# Side-chain choices for a minibinder against a bacterial GIY-YIG nuclease family protein

How do you grip a surface where a few leucines lie among many carboxylates and a couple of arginines? Covering the leucines removes nonpolar surface from water, but it can also strip water from their charged neighbours, which costs energy. That is the problem at this site on a bacterial GIY-YIG nuclease family protein, formed by a helix, a strand and the loop between them.

Target sequence: MNNQRKRELKEAYRTSRPPMGVLSFRCVPTGESFLLASRNIPGDTNGVTFKLNSDYHPNRHLLELWRRYGEENFQVEVLEELDYRDESDDPADYKEELEQLRDLCLERDESASLLWK

Starting binder sequence: QSLGERMYRFLYRLFRRAVRRGSPSLFRLLERFYREEPELAAAIRRHGVEAEFLRAFERSEREARQ

The binder has 66 residues, so every residue numbered 80 or higher below is the target's. Binder helix 1 runs along the target helix from Asp93 to Arg108, while helix 2 meets target Glu80, Leu82 and Asp83 and reaches across to Leu101, Leu104 and Arg108.

All structures and binding outcomes here are computed, not measured. Each mutant is made from the running best and compared with it.

## Arg17Met

The Arg17Met mutant is predicted to bind the target far better than the starting design. Arg17, on helix 1, lies against target Glu96 and Glu97 and forms a salt bridge with the latter. Methionine gives up the bridge, keeps both packing contacts and adds Gln100. A flexible nonpolar chain may suit the methylene groups of these residues better than a charge that is costly to desolvate. Met17 is carried forward.

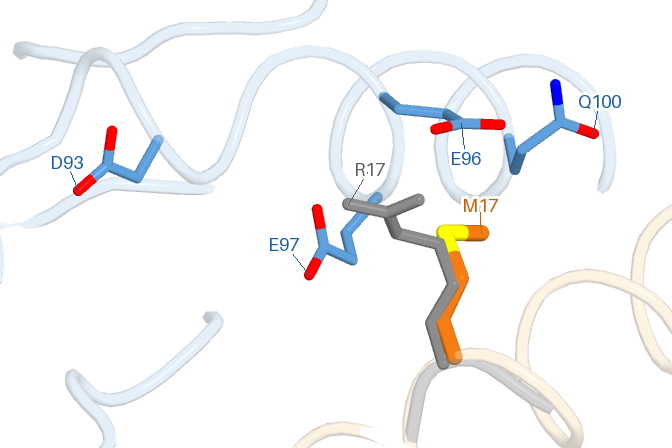
Arg17Met beside target Asp93, Glu96, Glu97 and Gln100, with the old side chain gray, the new one orange and target residues blue. Only one of the repeated predictions is pictured each time, with dashes for its possible hydrogen bonds; the text goes by what most predictions agree on, which may be fewer bonds.

## Arg21Tyr

For predicted binding, Arg21Tyr is strongly unfavorable. Arg21, on helix 1, pairs with target Glu97, hydrogen bonds to the Asp93 backbone and rests against Arg85 despite their like charges. The mutant cannot be placed reliably on the target, so its contacts are unknown. A rigid ring may fit poorly here, and Arg21 stays.

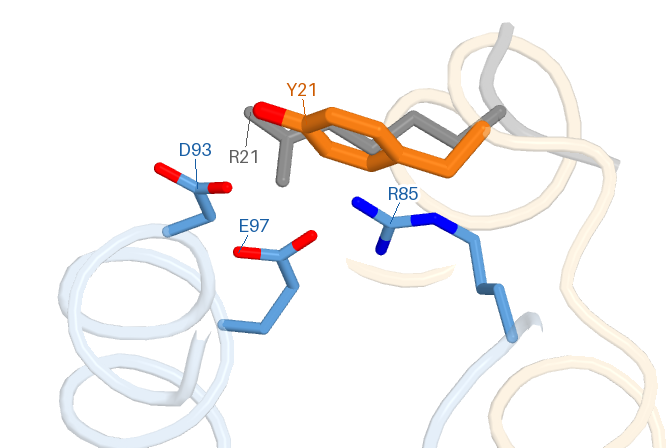
Arg21Tyr laid onto the earlier design's pose, with target Arg85, Asp93 and Glu97.

## Phe10Ile

With Phe10Ile, the modelled complex seems more tightly bound. Both side chains reach from helix 1 to target Asp103 and Leu104, but isoleucine trades Glu107 for Gln100. Elsewhere, binder Leu3 meets Glu107, and Glu36 and Glu37 form salt bridges with target Arg108, although Leu11 eases off Leu104. The smaller side chain may let the helices settle differently. Ile10 joins Met17 in the running best.

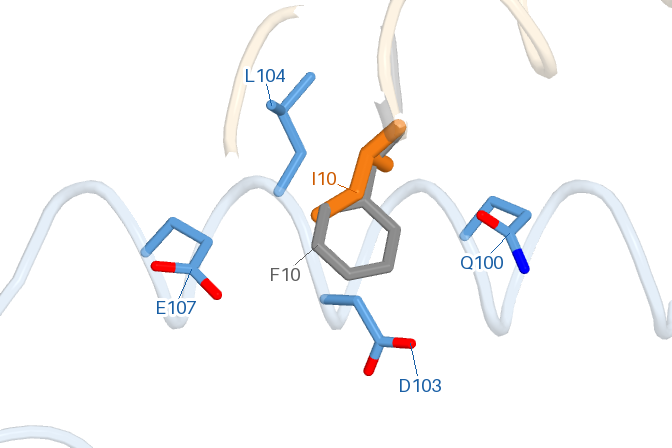
Phe10Ile with target Gln100, Asp103, Leu104 and Glu107.

## Glu37Lys

Relative to the running best, Glu37Lys reduces predicted binding. This loop residue still touches target Arg108 as lysine, but its salt bridge disappears, as does the one from binder Glu36. Binder Arg32 also ends up near Arg108. Surrounding an arginine with positive charge in place of acidic partners probably explains the loss.

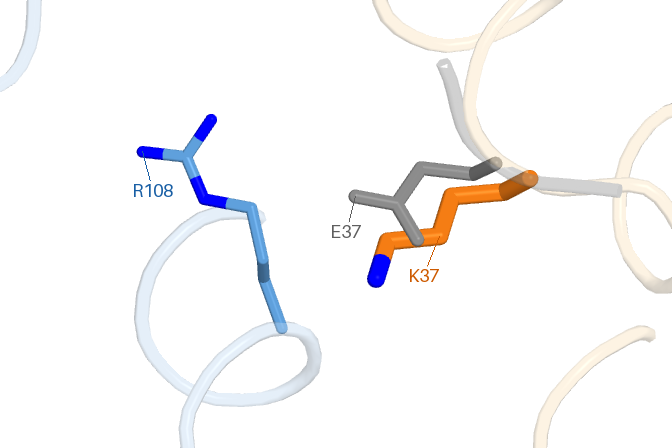
Glu37Lys beside target Arg108.

## Ser23Gln

The Ser23Gln mutant's computed binding parallels the running best. Serine, in the loop after helix 1, only grazes target Arg85. Glutamine hydrogen bonds to Arg85 and the Asp83 backbone and lies against Arg85 and Tyr94. These bonds may merely replace ones made with water, and Ser23 is kept.

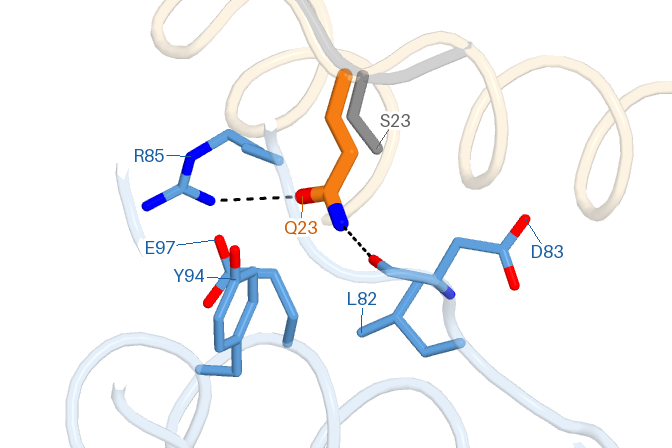
Ser23Gln with target Leu82, Asp83, Arg85, Tyr94 and Glu97.

## Ile44Leu

The Ile44Leu mutant is predicted to bind about the same. Position 44 is on helix 3, where neither isomer makes lasting contact with the target, so a neutral result is unsurprising. Ile44 remains.

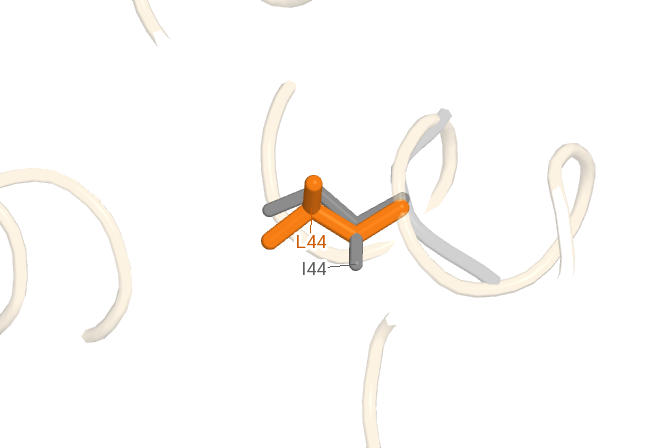
Ile44Leu, with no target residue near enough to draw.

## Met7Arg

Met7Arg comes out strongly unfavorable in the prediction. Met7, on helix 1, rests on target Leu104. Arginine keeps that contact and adds packing and a backbone hydrogen bond at Glu107, while binder Leu3 loses Glu107 and Arg32 approaches target Arg108. The likely cost is a charged group beside a leucine, which the new hydrogen bond does not repay.

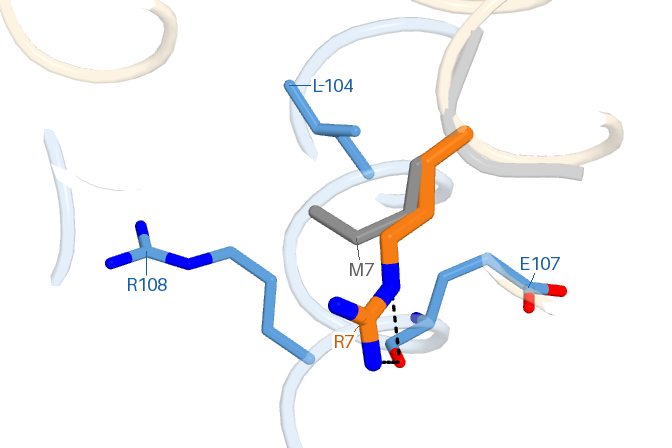
Met7Arg with target Leu104, Glu107 and Arg108.

## Arg32Tyr + Phe33Glu

With Arg32Tyr + Phe33Glu, the modelled complex seems much more loosely bound. On helix 2, Arg32 pairs with target Glu80, whereas tyrosine finds no stable partner. Phe33 covers target Glu80, Leu104 and Arg108, whereas glutamate offers only a salt bridge to Arg108. Binder Met7 also leaves Leu104, though Leu11 moves in. Lost nonpolar cover is a plausible cause, but this mutant cannot separate the two mutations.

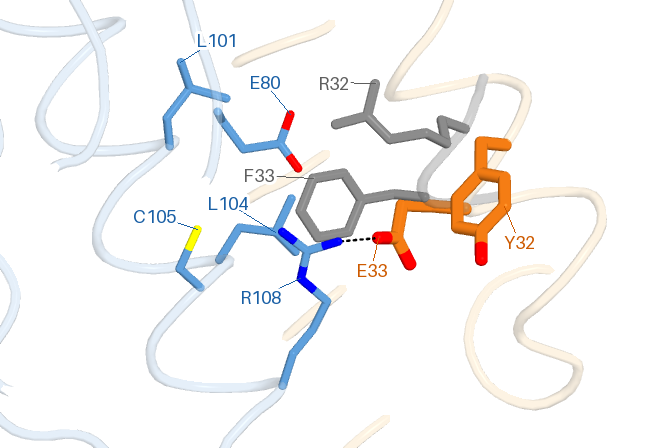
Arg32Tyr + Phe33Glu with target Glu80, Leu101, Leu104, Cys105 and Arg108.

## Glu37Asp

Glu37Asp lowers expected binding relative to the running best. Glutamate both lies against target Arg108 and pairs with its charge, while aspartate holds no consistent target contact. Being one methylene shorter, it apparently cannot reach from the loop, so the charge alone is not enough.

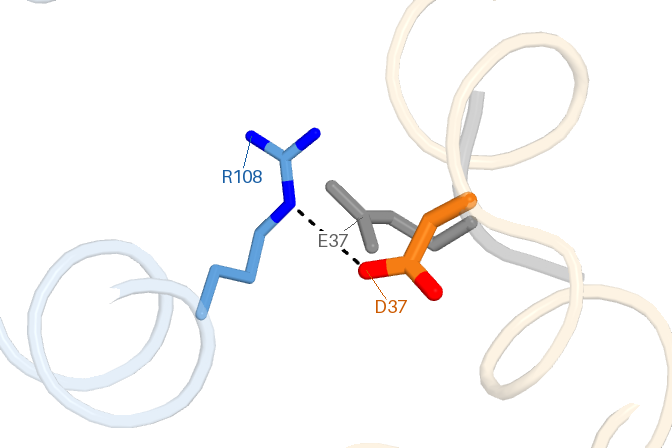
Glu37Asp beside target Arg108.

## Leu14His + Met17Arg

In predicted binding, Leu14His + Met17Arg falls far short of the running best. Leu14 sits on target Glu97, Gln100 and Leu101, with Met17 a turn further along helix 1. The mutant has no trustworthy bound arrangement to inspect. Arginine has already fared much worse than methionine at 17, so the cost of the more polar histidine at 14 is unknown.

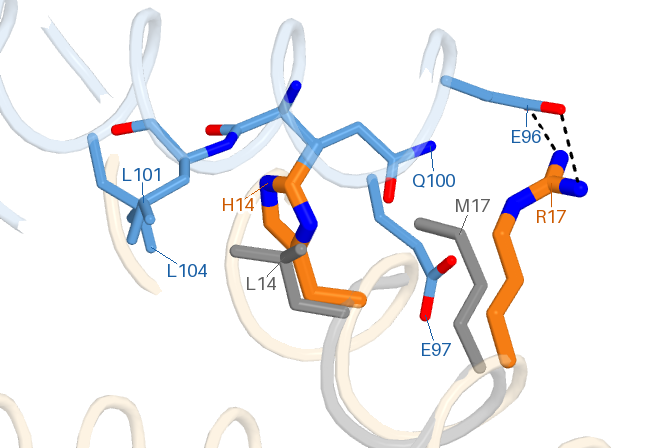
Leu14His + Met17Arg with target Glu96, Glu97, Gln100, Leu101 and Leu104.

## Phe33Asp

The Phe33Asp mutant is predicted to bind far worse. Aspartate exchanges the ring's packing against target Glu80, Leu104 and Arg108 for a salt bridge with Arg108. Meanwhile, binder Glu36 and Glu37 lose their own bridges to that arginine. The new acid seems to displace existing partners while leaving nonpolar surface uncovered.

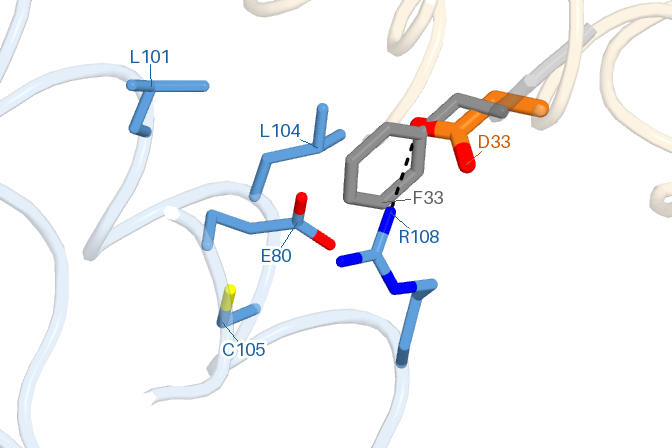
Phe33Asp with target Glu80, Leu101, Leu104, Cys105 and Arg108.

## Phe33His

For computed binding, Phe33His is unfavorable. Histidine stays on target Leu104 and replaces packing against Glu80 and Arg108 with hydrogen bonds, while binder Glu36 loses its salt bridge. The penalty is smaller than with aspartate, suggesting that a polar ring preserves part of what phenylalanine provides.

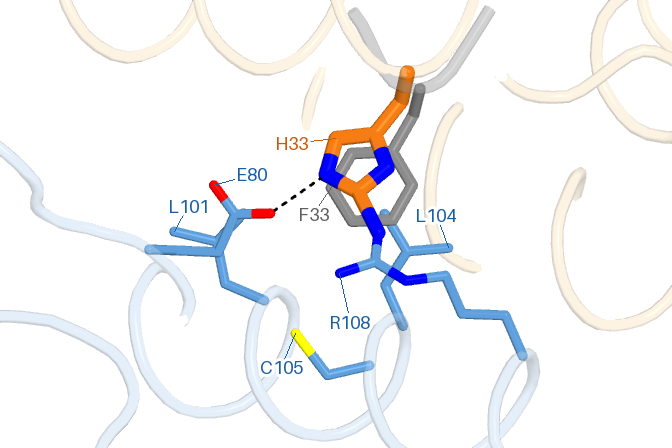
Phe33His with target Glu80, Leu101, Leu104, Cys105 and Arg108.

## Met17His

With Met17His, the predicted complex seems more loosely bound. Like methionine, histidine touches target Glu96 and Glu97, and it also hydrogen bonds to Glu96 and Gln100. Both arginine and histidine thus make polar interactions here yet trail methionine, which supports the idea that nonpolar packing is worth more at this spot.

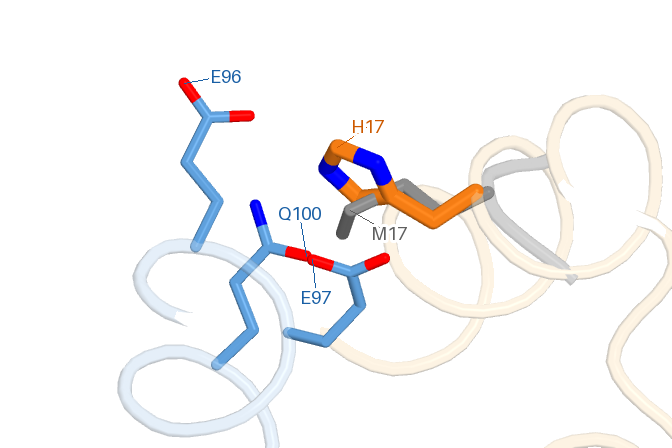
Met17His with target Glu96, Glu97 and Gln100.

## Leu3Val + Ile10Leu

Together, Leu3Val + Ile10Leu reduce modelled binding. Near the start of helix 1, the shorter valine nearly loses the contact that Leu3 makes with target Glu107. Leucine at 10 keeps Asp103 and Leu104 but lets go of Gln100, as does binder Met17. Either mutation could be responsible, and neither is kept.

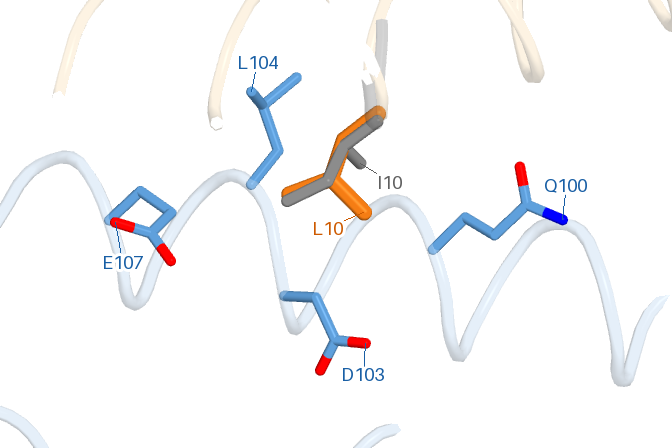
Ile10Leu with target Gln100, Asp103, Leu104 and Glu107.

## Arg21Ser

The Arg21Ser mutant roughly matches the running best in predicted binding. Arginine hydrogen bonds with target Arg85 and Asp93, lies against Arg85 and Tyr94, and pairs with Glu97. Serine retains only the packing against Arg85. That elaborate network apparently yields little net benefit, perhaps because ordering and desolvating arginine is expensive. With no gain, Arg21 stays.

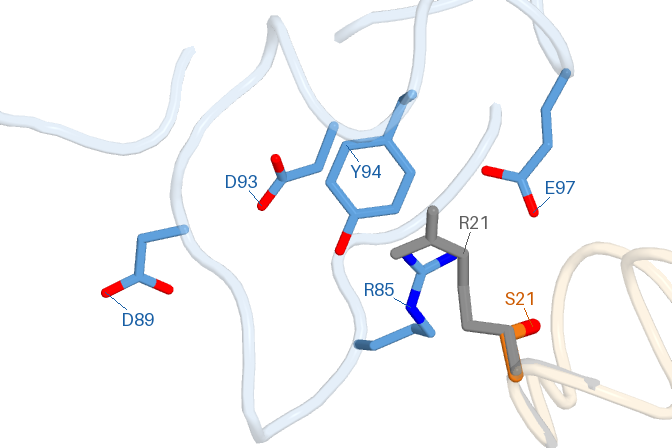
Arg21Ser with target Arg85, Asp89, Asp93, Tyr94 and Glu97.

## Leu11Phe + Leu29Ile

The Leu11Phe + Leu29Ile mutant is predicted to bind better. On helix 2, Leu29 only skims target Glu80, Glu81, Leu82 and Leu101, whereas isoleucine settles against Glu80 and Leu101. Position 11, on helix 1, hardly reaches Leu104 in either form, but binder Leu14 now does.

The direct change is at 29, although Phe11 could be adjusting how the binder's helices pack together. Neither is tested alone, so both are carried forward as a pair.

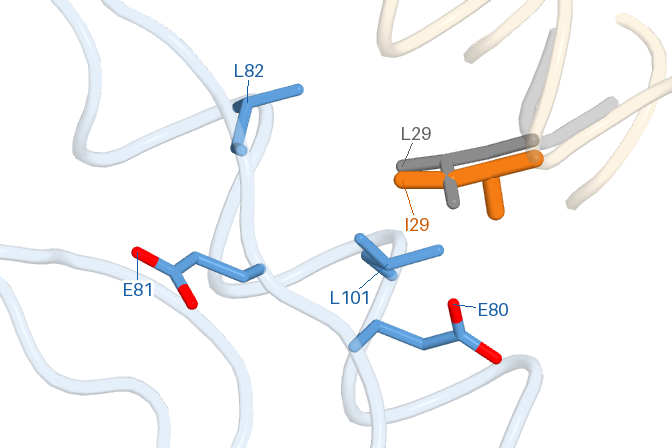
Leu29Ile with target Glu80, Glu81, Leu82 and Leu101.

## Arg13Pro

Arg13Pro has essentially no effect on computed binding. Arg13 lies against target Gln100 and hydrogen bonds to it, while proline only brushes it. Binder Leu14 loses Leu104, and salt bridges to target Asp83 and Asp89 also go. The contacts do not explain this tolerance, especially as proline usually strains a helix. Arg13 is retained.

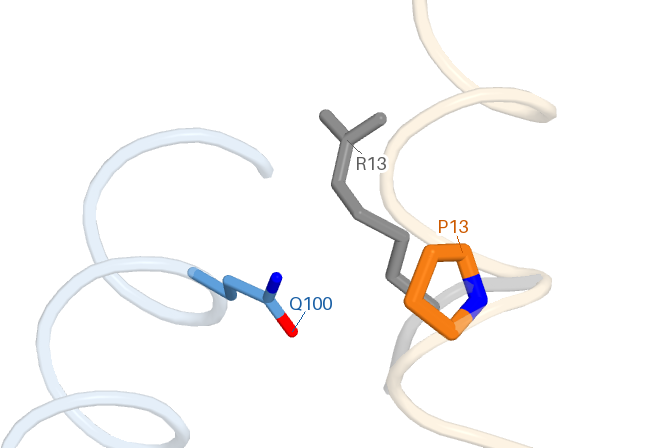
Arg13Pro beside target Gln100.

## Arg21Val

With Arg21Val, the modelled complex seems about as tightly bound. Valine touches only target Arg85, giving up Tyr94, the hydrogen bonds and the salt bridges to Asp89 and Glu97. As with serine, a compact side chain appears sufficient, and the running best is unchanged.

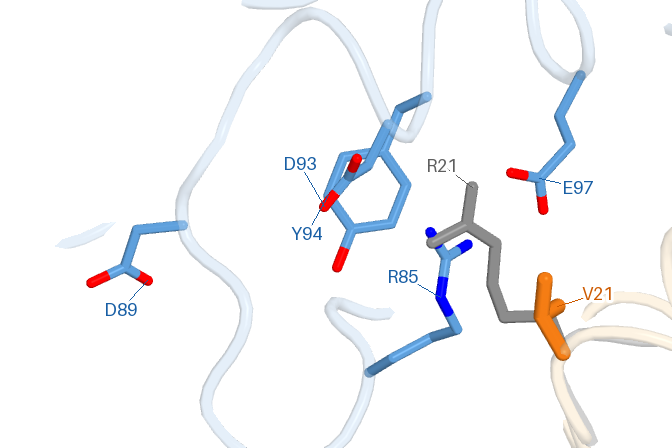
Arg21Val with target Arg85, Asp89, Asp93, Tyr94 and Glu97.

## Leu14Trp + Arg21Trp

Relative to the running best, Leu14Trp + Arg21Trp sharply reduces predicted binding. Leu14 fits among target Glu97, Gln100, Leu101 and Leu104, and Arg21 faces the target loop. No dependable placement emerges for the mutant. An indole could crowd either site, and the tyrosine result suggests that position 21 alone might account for the loss.

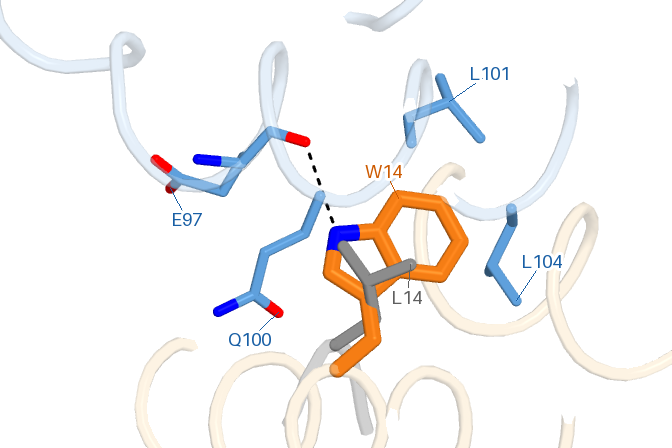
Leu14Trp with target Glu97, Gln100, Leu101 and Leu104.

## The best design and what the target favors

The best design of the series carries Phe10Ile + Leu11Phe + Arg17Met + Leu29Ile. It is predicted to bind far better than the start, and its interface is modelled with confidence.

Final sequence: QSLGERMYRIFYRLFRMAVRRGSPSLFRILERFYREEPELAAAIRRHGVEAEFLRAFERSEREARQ

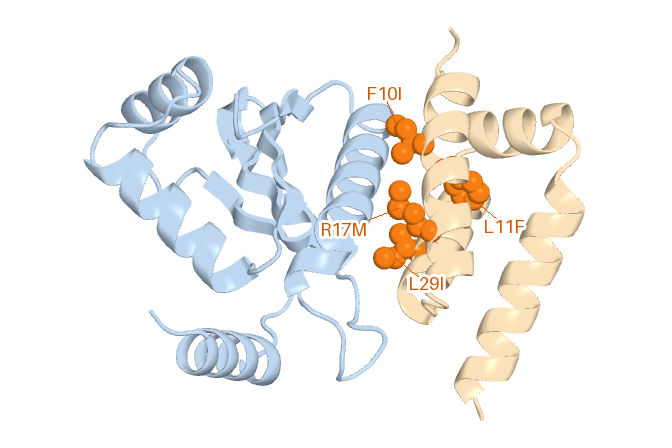
The final complex, with the target pale blue, the binder pale orange and side chains that differ from the start as orange spheres.

Despite the site's acidity, the predictions favor a nonpolar centre on the binder. Met7, Ile10, Leu14, Ile29 and Phe33 cover the patch around target Leu101 and Leu104, and Met17 extends that cover to Glu96 and Glu97. Single mutations support methionine at 7 and 17, isoleucine over phenylalanine at 10, and a nonpolar ring at 33. The evidence for Leu3, Phe11, Leu14 and Ile29 comes only from paired mutations.

Charge is favored at the rim, most clearly at binder position 37, where an acid needs enough length to reach target Arg108. Binder Arg6, Arg28, Arg32 and Glu36 also form salt bridges, though none is tested alone. Position 21 accepts arginine, serine or valine, and positions 13, 23 and 44 tolerate the one substitution tried at each.

The predictions argue against large aromatic rings at 21, a shortened acid or reversed charge at 37, and trading nonpolar side chains at 7, 17 or 33 for polar ones, even when the trade adds a hydrogen bond or salt bridge.